Reading an antibody interface on YfiB

A tyrosine on a helix, with a second tyrosine in the neighboring loop, marks this site on the OmpA-like domain of YfiB, an outer-membrane lipoprotein of Pseudomonas aeruginosa. The binder is an antibody Fv. All structures and binding changes here are computed predictions, not experimental observations.

Target: EGWEFGMSSKVLFGNNLDRLNPDSRNTLTKIARALLAVDIDKVRLEGHTDNYGDEGYNQKLSERRAESVAAVFREAGMPAANIEVRGLGMSKPVADNKTRAGRSENRRVAIIVPAE

Starting design: VH: QVQLVQSGAEVKKPGSSVKVSCKASGGTLSDYFVHWVRQAPGQGLEWMGIIILHFDKTYYNQRFKGRVTITADESTSTAYMELSSLRSEDTAVYYCARMGQHAEANPDDNVWGQGTLVTVSS VL: DIVMTQTPLSLSVTPGQPASISCRSSQSLLLRGVYNNLHWYLQKPGQSPQLLIYEASNRLSGVPDRFSGSGSGTDFTLKISRVEAEDVGVYYCMQTLGFLSTFGQGTKLEIK

Co-folded model of the target and the binder:
């Protein structure tokens, strides 16, 4: 279904809910610019949580986190109409939520470059 | 490091209202859940309600529904609890507490204010 | 409302001896088979409450290892293997399932 790259929420936000730390903002800017340099101007950004806590809260948090990444991509020059933002909450785990390590892997924002 | 500083003690008459403030110092409230808890003299802790500042949502202990209002001002990192129609039974120390929703706790996420004594007497 | 029931409500313990406090909830606090939404607090005389144990069994950094928590679902226990003078105060269990929380009645620990 194209290229997918996940970035840990801990790396992106540290202890913040949805405010990016400066290093991660810089990294995301570089990613966006690298994509644009090879004529990739469409992405889907998906926020994901582990399964701790309230499902509705996690859904909204995942949406806000993906939107924070989207804002950086827009600032880097990617057309807003070409950036799809989805919050998936806890619905799409990639690792076992029963372990601390698995929960860390699930707390992420995925950057998806769709196949043409 | 992060401290929650509450407003000072108050003496109130029955039927009036009180509004207690809770200000974060050395940190913020905006990314957290803020709980309000009271403790009558010689009694245990009684949970009153919560505000989720990130989503501006509040939930209240049913015992206080209609009398308690919890609000926040994110620009000043201050949460407020207002209790109306005061009775002598509302004499208590009122605490605010900052807590996270996440499974992992740490000292910086779980922080309590010093408490505010509200005395209701005729 | 989820009712939290602590036993005993009062303990008088000789220094160096163990103490055990039980907390029972009216509903299971085990979320999604993984998360026990039960926490233990200590309120020392004249102080605000402080967190000791989160999610039933996880000791906060800085809390002495003589404190341990166990249990799941509806039945939870806080143990102090050797009570010291600084452990005096009132111990509370707190449930945080969902956005509505409740405390147990408290267990007062004294040194005799």
């Amino acid at each position: 279904e194209g290229w997918e790259f996940g970035m840990s929420s801990k790396v992106l936000f540290g202890n913040n809910l949805d405010r990016l730390n400066p290093d991660s903002r810089n990294t995301l800017t570089k990613i966006a610019r690298a994509l644009l340099a090879v004529d990739i101007d469409k992405v889907r950004l998906e926020g994901h949580t582990d399964n701790y806590g309230d499902e509705g809260y996690n859904q909204k948090l995942s949406e806000r986190r993906a939107e924070s990444v989207a804002a950086v991509f827009r600032e880097a020059g990617m057309p807003a109409a070409n950036i799809e933002v989805r919050g998936l909450g806890m619905s799409k785990p990639v690792a076992d939520n029963k372990t601390r390590a698995g929960r860390s892997e699930n707390r992420r924002v995925a950057i998806i470059v769709p196949a043409e | 490091q992060v401290q929650l500083v509450q407003s000072g003690a108050e003496v109130k008459k029955p039927g009036s209202s009180v509004k207690v403030s809770c200000k974060a110092s050395g940190g913020t409230l905006s990314d957290y859940f803020v709980h309000w808890v009271r403790q009558a003299p010689g009694q245990g802790l009684e949970w009153m309600g919560i505000i989720i500042l990130h989503f501006d949502k509040t939930y209240y202990n049913q015992r206080f529904k209609g009398r308690v209002t919890i609000t926040a001002d994110e620009s000043t990192s201050t949460a407020y609890m207002e209790l109306s129609s005061l009775r002598s039974e509302d004499t208590a120390v009122y605490y605010c507490a900052r807590m996270g929703q996440h499974a992992e706790a740490n000292p910086d996420d779980n922080v309590w204010g010093q408490g505010t004594l509200v005395t209701v007497s005729s | 409302d989820i009712v939290m029931t602590q036993t005993p409500l009062s303990l008088s313990v000789t220094p160096g001896q163990p103490a055990s406090i039980s907390c029972r909830s009216s509903q299971s606090l085990l979320l999604r088979g993984v998360y026990n939404n039960l926490h233990w607090y200590l309120q020392k005389p004249g102080q605000s409450p402080q967190l000791l144990i989160y999610e039933a069994s996880n000791r906060l950094s800085g809390v002495p290892d003589r404190f341990s928590g166990s249990g799941s679902g509806t039945d939870f226990t806080l143990k102090i293997s050797r009570v010291e003078a600084e452990d005096v105060g009132v111990y509370y269990c707190m449930q945080t399932l969902g956005f509505l929380s409740t405390f147990g009645q408290g267990t007062k620990l004294e040194i005799k």

Numbering is sequential along each chain. Antibody residues carry VH or VL, and unprefixed residues belong to YfiB. Initially, VH Phe33, VH Ile52 and VH Phe55 gather around Tyr57, while VL Arg32 and VL Tyr35 meet the loop from Asn51 to Gly53. Each variant is made from the current lead, at first the starting design, and compared with it.

What happens with valine in place of VH Ile52, isoleucine in place of VH His54, asparagine in place of VL Arg32 and tyrosine in place of VL Phe99?

Result: The variant is far inferior by the score. The original residues span the site, including VH His54, which hydrogen-bonds to Asp18 and Arg64. No reliable pose emerges to show which swap matters.

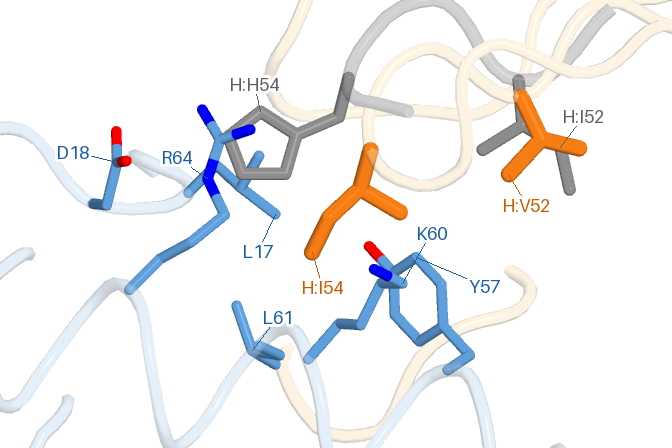
Isoleucine at VH 54 and valine at VH 52 with Asp18, Tyr57 and Arg64; old side chains are gray, new ones orange and target residues blue. Throughout, dashed lines are the polar contacts of just the one model drawn; only those that persist from model to model count as bonds in the text.

What about glycine in place of VH Asp31, phenylalanine in place of VH Gln101, glycine in place of VH Ala103 and asparagine in place of VL Arg32?

Result: The calculation strongly disfavors this set. The glycines remove side chains from positions touching Asn16, Leu17 and Tyr52 and may loosen their loops, but the new placement is too uncertain to interpret.

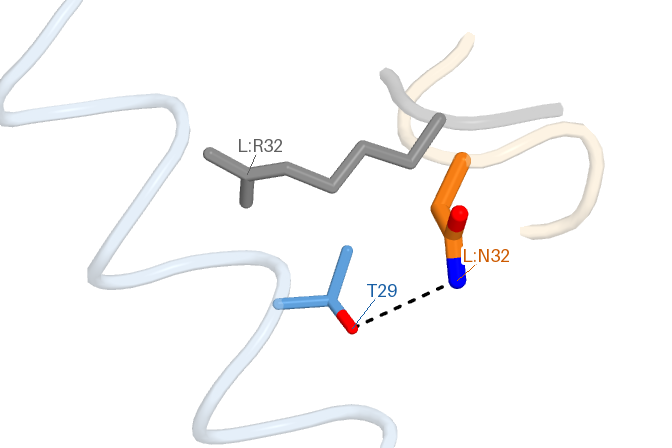
Asparagine at VL 32 with Thr29, the old binder overlaid on the new pose.

How does isoleucine in place of VH Phe55 fare?

Result: It is predicted to impair binding. Isoleucine keeps Tyr57 and Lys60 but misses Arg64. The broader ring probably covers this helix better, outweighing contacts gained elsewhere.

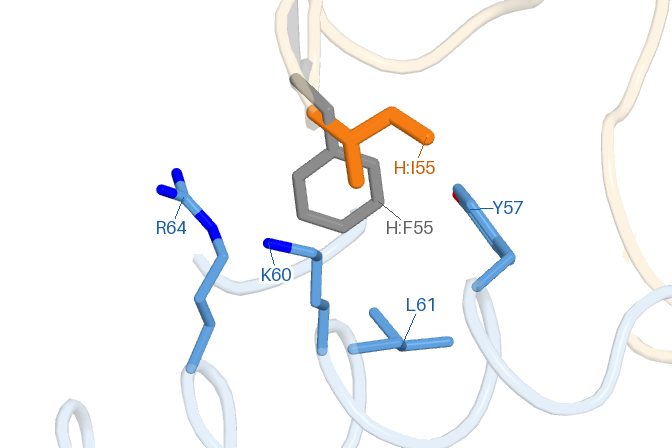
Isoleucine at VH 55 with Tyr57, Lys60 and Arg64.

What follows from tryptophan in place of VL Tyr35 and tyrosine in place of VL Phe99?

Result: The pair comes out far behind in the prediction. Tryptophan keeps the hydrogen bond to Asn51 but loses the packing against it, and VH Ala103 leaves Tyr52. A poorer fit to this loop may outweigh the new tyrosine's hydrogen bond to Asp54.

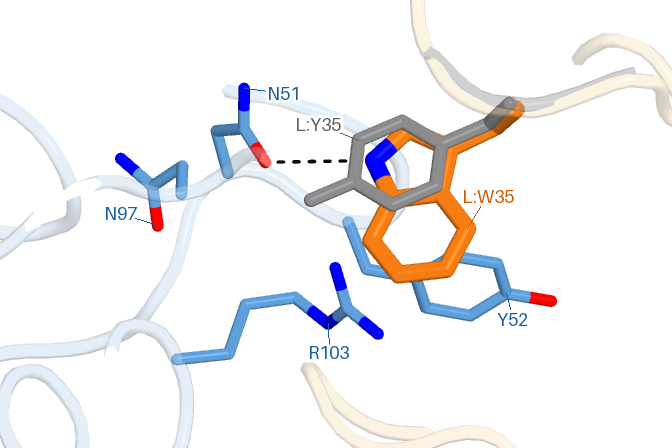
Tryptophan at VL 35 with Asn51, Tyr52 and Arg103.

And isoleucine in place of VH His54 with glycine in place of VH Glu104?

Result: This is computed to be highly unfavorable. It removes histidine's polar ring and a negative charge near Arg100 and Arg107, though without a dependable pose the cause stays open.

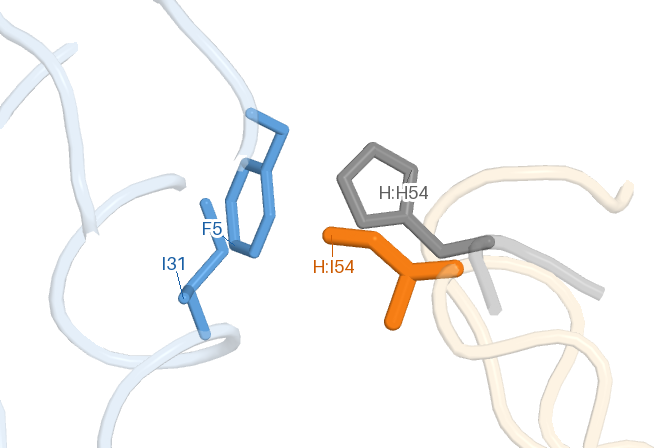
Isoleucine at VH 54 with Phe5 and Ile31, the old binder overlaid on the new pose.

What of isoleucine in place of VH His54, threonine in place of VH Ala103, phenylalanine in place of VL Tyr35 and tyrosine in place of VL Phe99?

Result: Binding is predicted to be greatly impaired. Hydrogen bonds from VH 54 to Asp18 and Arg64 and from VL 35 to Asn51 disappear, and VH Phe55 leaves Lys60 and Arg64. New bonds to Tyr52 and Asp54 apparently cannot compensate.

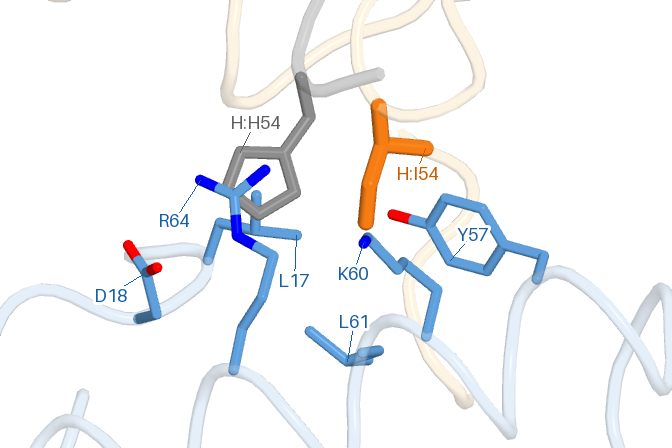
Isoleucine at VH 54 with Asp18, Lys60 and Arg64.

How does tryptophan in place of VH His54 compare?

Result: It is superior by the score and becomes the current lead. Tryptophan gives up the hydrogen bonds to Asp18 and Arg64 but forms one to Tyr57, and extends its packing from Leu17 and Arg64 to Tyr57, Lys60 and Leu61. Wider coverage of the helix likely explains the gain.

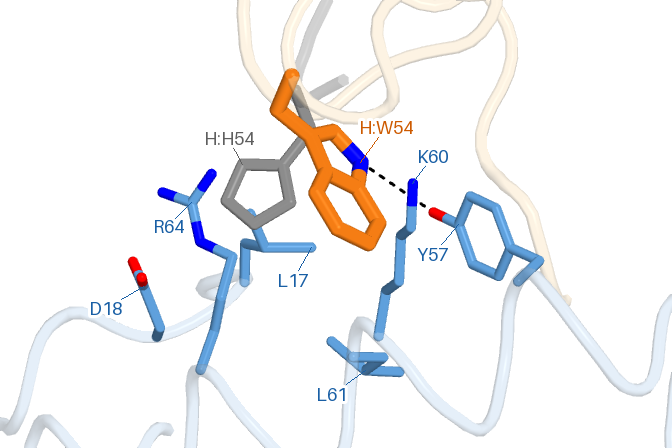
Tryptophan at VH 54 with Leu17, Tyr57, Leu61 and Arg64.

What comes of tyrosine in place of VH Ser30 and methionine in place of VL Asn37?

Result: The pair is predicted to improve binding, and both swaps carry forward. Tyrosine hydrogen-bonds to Arg64, where serine had no lasting contact. Methionine, longer and less polar, rests against Tyr52, which asparagine only grazed. Either could be responsible.

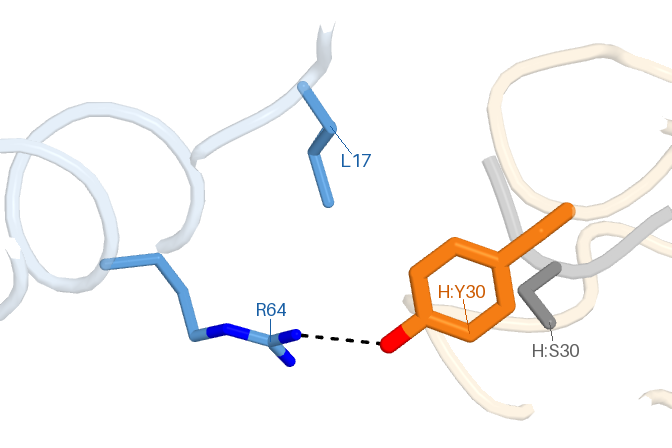
Tyrosine at VH 30 with Leu17 and Arg64.

What does tyrosine in place of VH Gln101 do?

Result: The score is about level, and the current lead stands. Glutamine engaged Tyr57; tyrosine also reaches Tyr52, Gly53, Asp54 and Asn58. However, VH Ala103 loses Tyr52 and VH Glu104 nears the like-charged Asp50, perhaps cancelling the benefit.

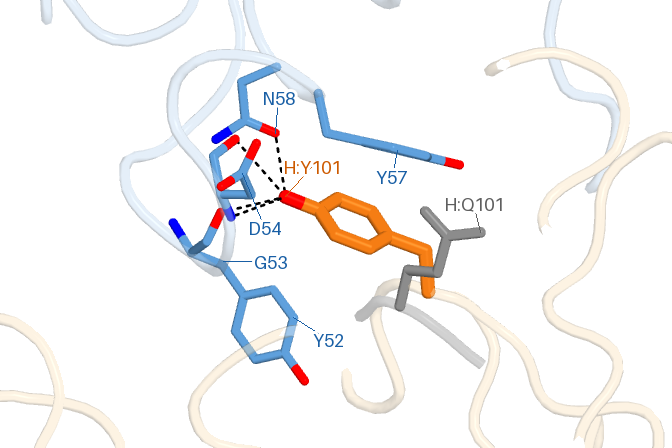
Tyrosine at VH 101 with Tyr52, Tyr57 and Asn58.

What about glycine in place of VH Glu104 and asparagine in place of VL Arg32?

Result: These are strongly disfavored by the calculation. Glycine forfeits salt bridges to Arg103 and Arg107, while asparagine holds Asn51 but loses Gly53 and Met90. Both losses may contribute.

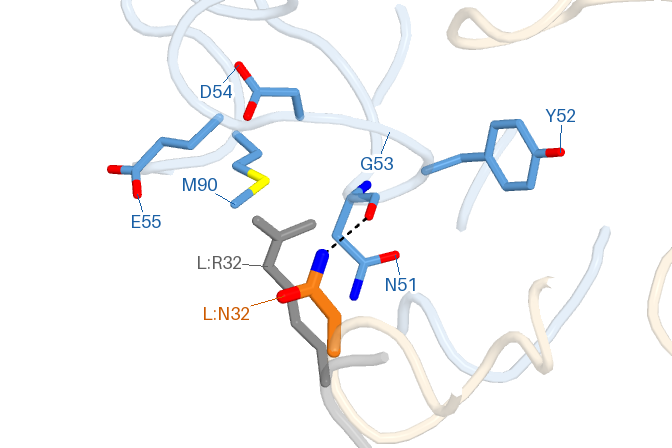
Asparagine at VL 32 with Asn51, Gly53 and Met90.

And leucine in place of VL Met37 with alanine in place of VL Leu60?

Result: Predicted binding hardly changes, and neither is kept. Leucine offers Tyr52 a nonpolar surface much as methionine does, and VL 60 has no stable target contact either way.

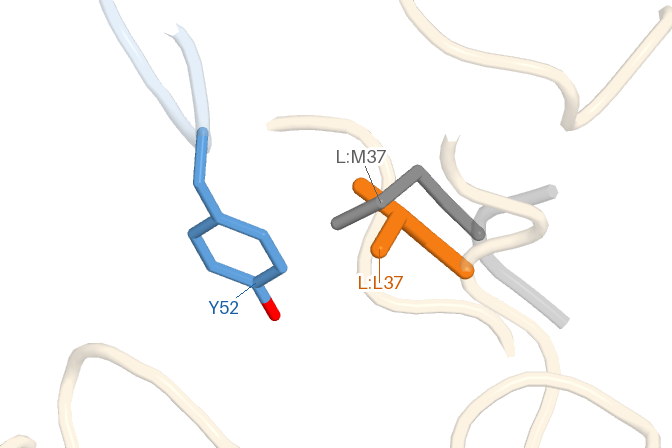
Leucine at VL 37 with Tyr52.

What happens with isoleucine in place of VH Trp54, glutamate in place of both VH Lys57 and VH Ala103, and asparagine in place of VL Arg32?

Result: This variant comes out ahead in the prediction and becomes the current lead. The pose shifts. Isoleucine covers less helix, settling against Leu17 and Asp18, and VH Tyr30 gains Asp18 and Arg19. VH Glu57 forms a salt bridge to Lys60, which lysine could not, while VH Glu103 only brushes Tyr52 and Arg107. VL Asn32 preserves arginine's hydrogen bonds to the Asn51 and Gly53 backbone. VH Ile54 and VL Asn32 also occur in disfavored variants, so context seems to matter, and no single swap earns the credit.

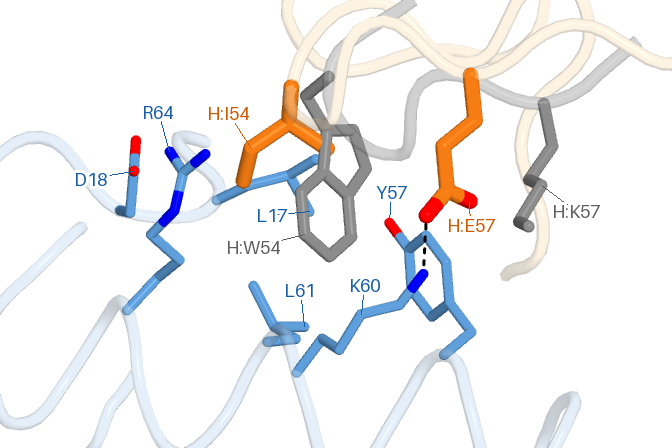
Isoleucine at VH 54 and glutamate at VH 57 with Leu17, Asp18 and Lys60.

How do glutamate in place of VH Gln101 and alanine in place of VL Tyr35 fare?

Result: They roughly tie with the current lead by the score and are not adopted. VH 101 remains marginal. Alanine keeps Tyr52 but loses Asn51, a contact apparently dispensable here.

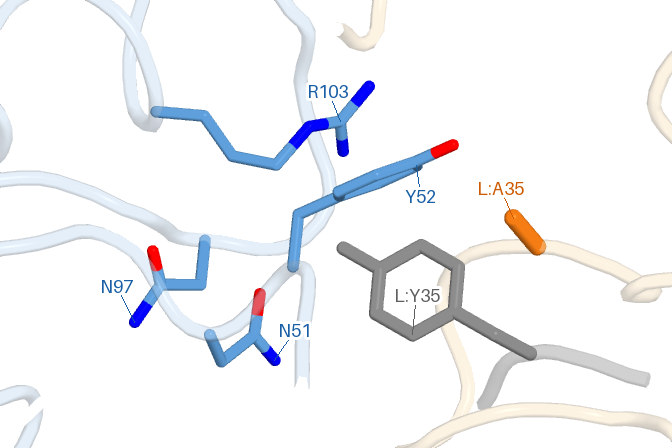
Alanine at VL 35 with Asn51 and Tyr52.

What does aspartate in place of VH Glu104 do?

Result: It is computed to be about neutral, so glutamate stays. The shorter acid still pairs with Arg100, which probably explains the tie.

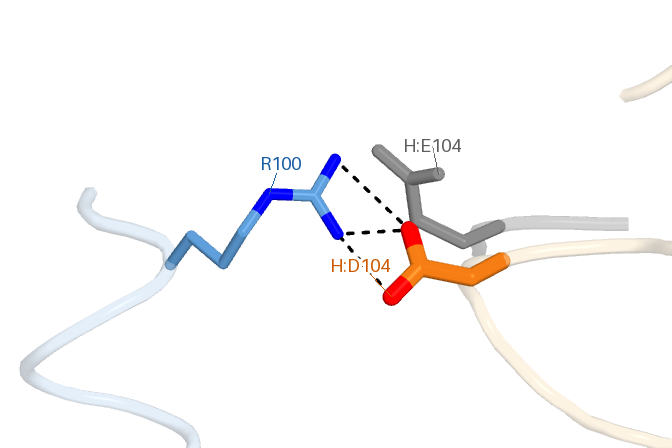
Aspartate at VH 104 with Arg100.

And phenylalanine in place of VH Gln101?

Result: The prediction scarcely moves, and glutamine remains. Like glutamine, the ring only skims Tyr52, so it seems to add little packing.

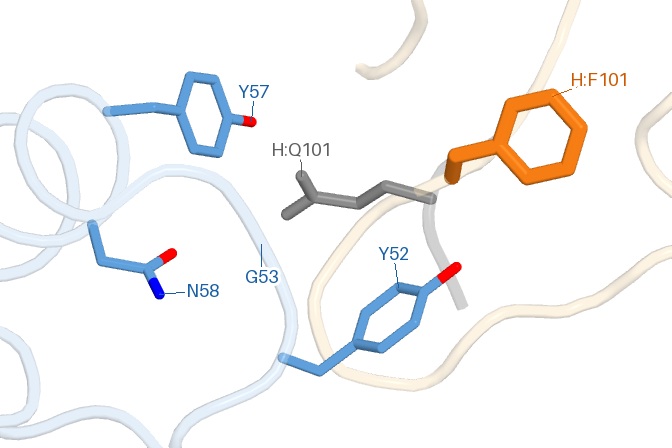
Phenylalanine at VH 101 with Tyr52 and Tyr57.

What follows from methionine in place of VH Phe55, tyrosine in place of VH Glu57, and tryptophan in place of both VH Gln101 and VL Tyr35?

Result: By the score, this variant is far inferior. Methionine misses Leu61 and Arg64, the Lys60 salt bridge goes, and VL 35 loses its hydrogen bond to Asn51. New packing by VH Trp101 on Tyr52, Gly53 and Tyr57 appears insufficient.

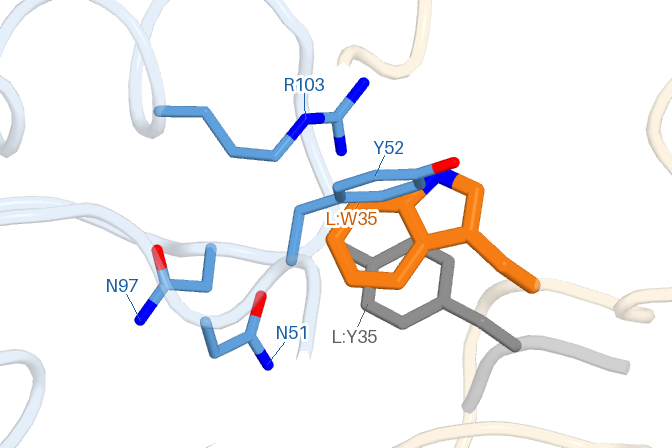
Tryptophan at VL 35 with Asn51, Tyr52 and Arg103.

What of lysine in place of VH Glu57, tyrosine in place of VH His102, alanine in place of VH Glu104 and leucine in place of VL Tyr35?

Result: The calculation finds little difference, and the current lead stays. Salt bridges to Lys60 and Arg100 vanish, and leucine loses Asn51. VH Tyr102 may compensate: where histidine only grazed Tyr52, it lies against Tyr52, Gly53 and Tyr57 and hydrogen-bonds to the Asp54 backbone.

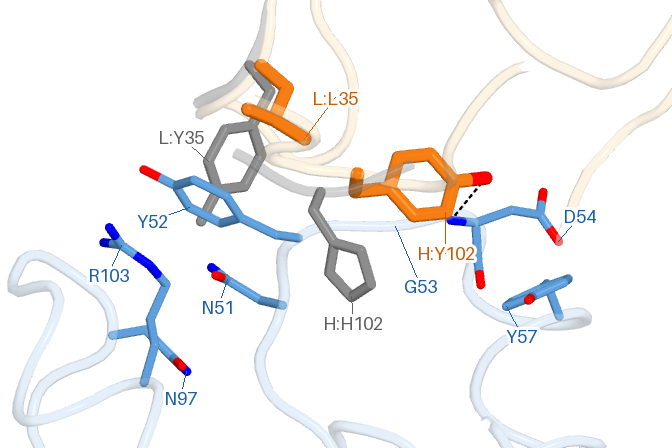
Tyrosine at VH 102 and leucine at VL 35 with Asn51, Tyr52 and Tyr57.

The best design overall differs from the start by VH Tyr30, VH Ile54, VH Glu57, VH Glu103, VL Asn32 and VL Met37. It comes out far ahead of the start in the prediction, with a confidently modelled interface.

Final design: VH: QVQLVQSGAEVKKPGSSVKVSCKASGGTLYDYFVHWVRQAPGQGLEWMGIIILIFDETYYNQRFKGRVTITADESTSTAYMELSSLRSEDTAVYYCARMGQHEEANPDDNVWGQGTLVTVSS VL: DIVMTQTPLSLSVTPGQPASISCRSSQSLLLNGVYNMLHWYLQKPGQSPQLLIYEASNRLSGVPDRFSGSGSGTDFTLKISRVEAEDVGVYYCMQTLGFLSTFGQGTKLEIK

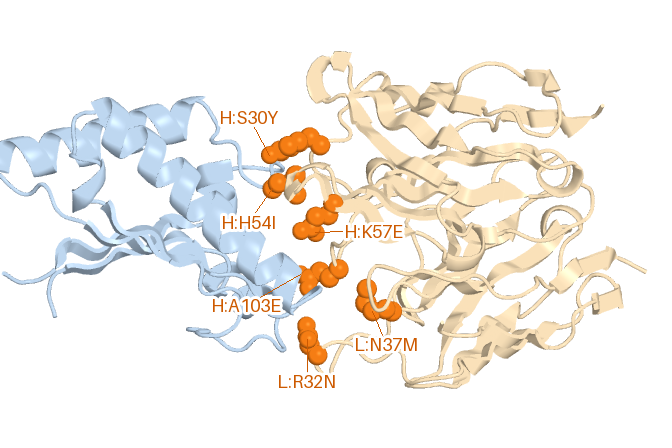
The final complex, with YfiB pale blue, the antibody pale orange and side chains that differ from the start as orange spheres.

The predictions favor nonpolar cover for the helix around Tyr57, supplied by VH Phe33, VH Ile52 and VH Phe55, whose ring also reaches Arg64. At VH 54 they favor tryptophan over histidine, and isoleucine only in the combination that shifts the pose. On the target's loops, the favored design sets VH Tyr30 by Asp18, nonpolar VL Met37 against Tyr52, and a hydrogen-bonding side chain at VL 32 by the Asn51 and Gly53 backbone.

Acids at VH 57 and VH 104 complement Lys60 and Arg100, though aromatic packing from VH 102 may substitute. Extra contacts from VH 101 bring no predicted gain. The calculation argues against isoleucine at VH 55 and, less certainly because they appear only in combinations, against methionine there, glycine at VH 104, tryptophan at VL 35 and tyrosine at VL 99.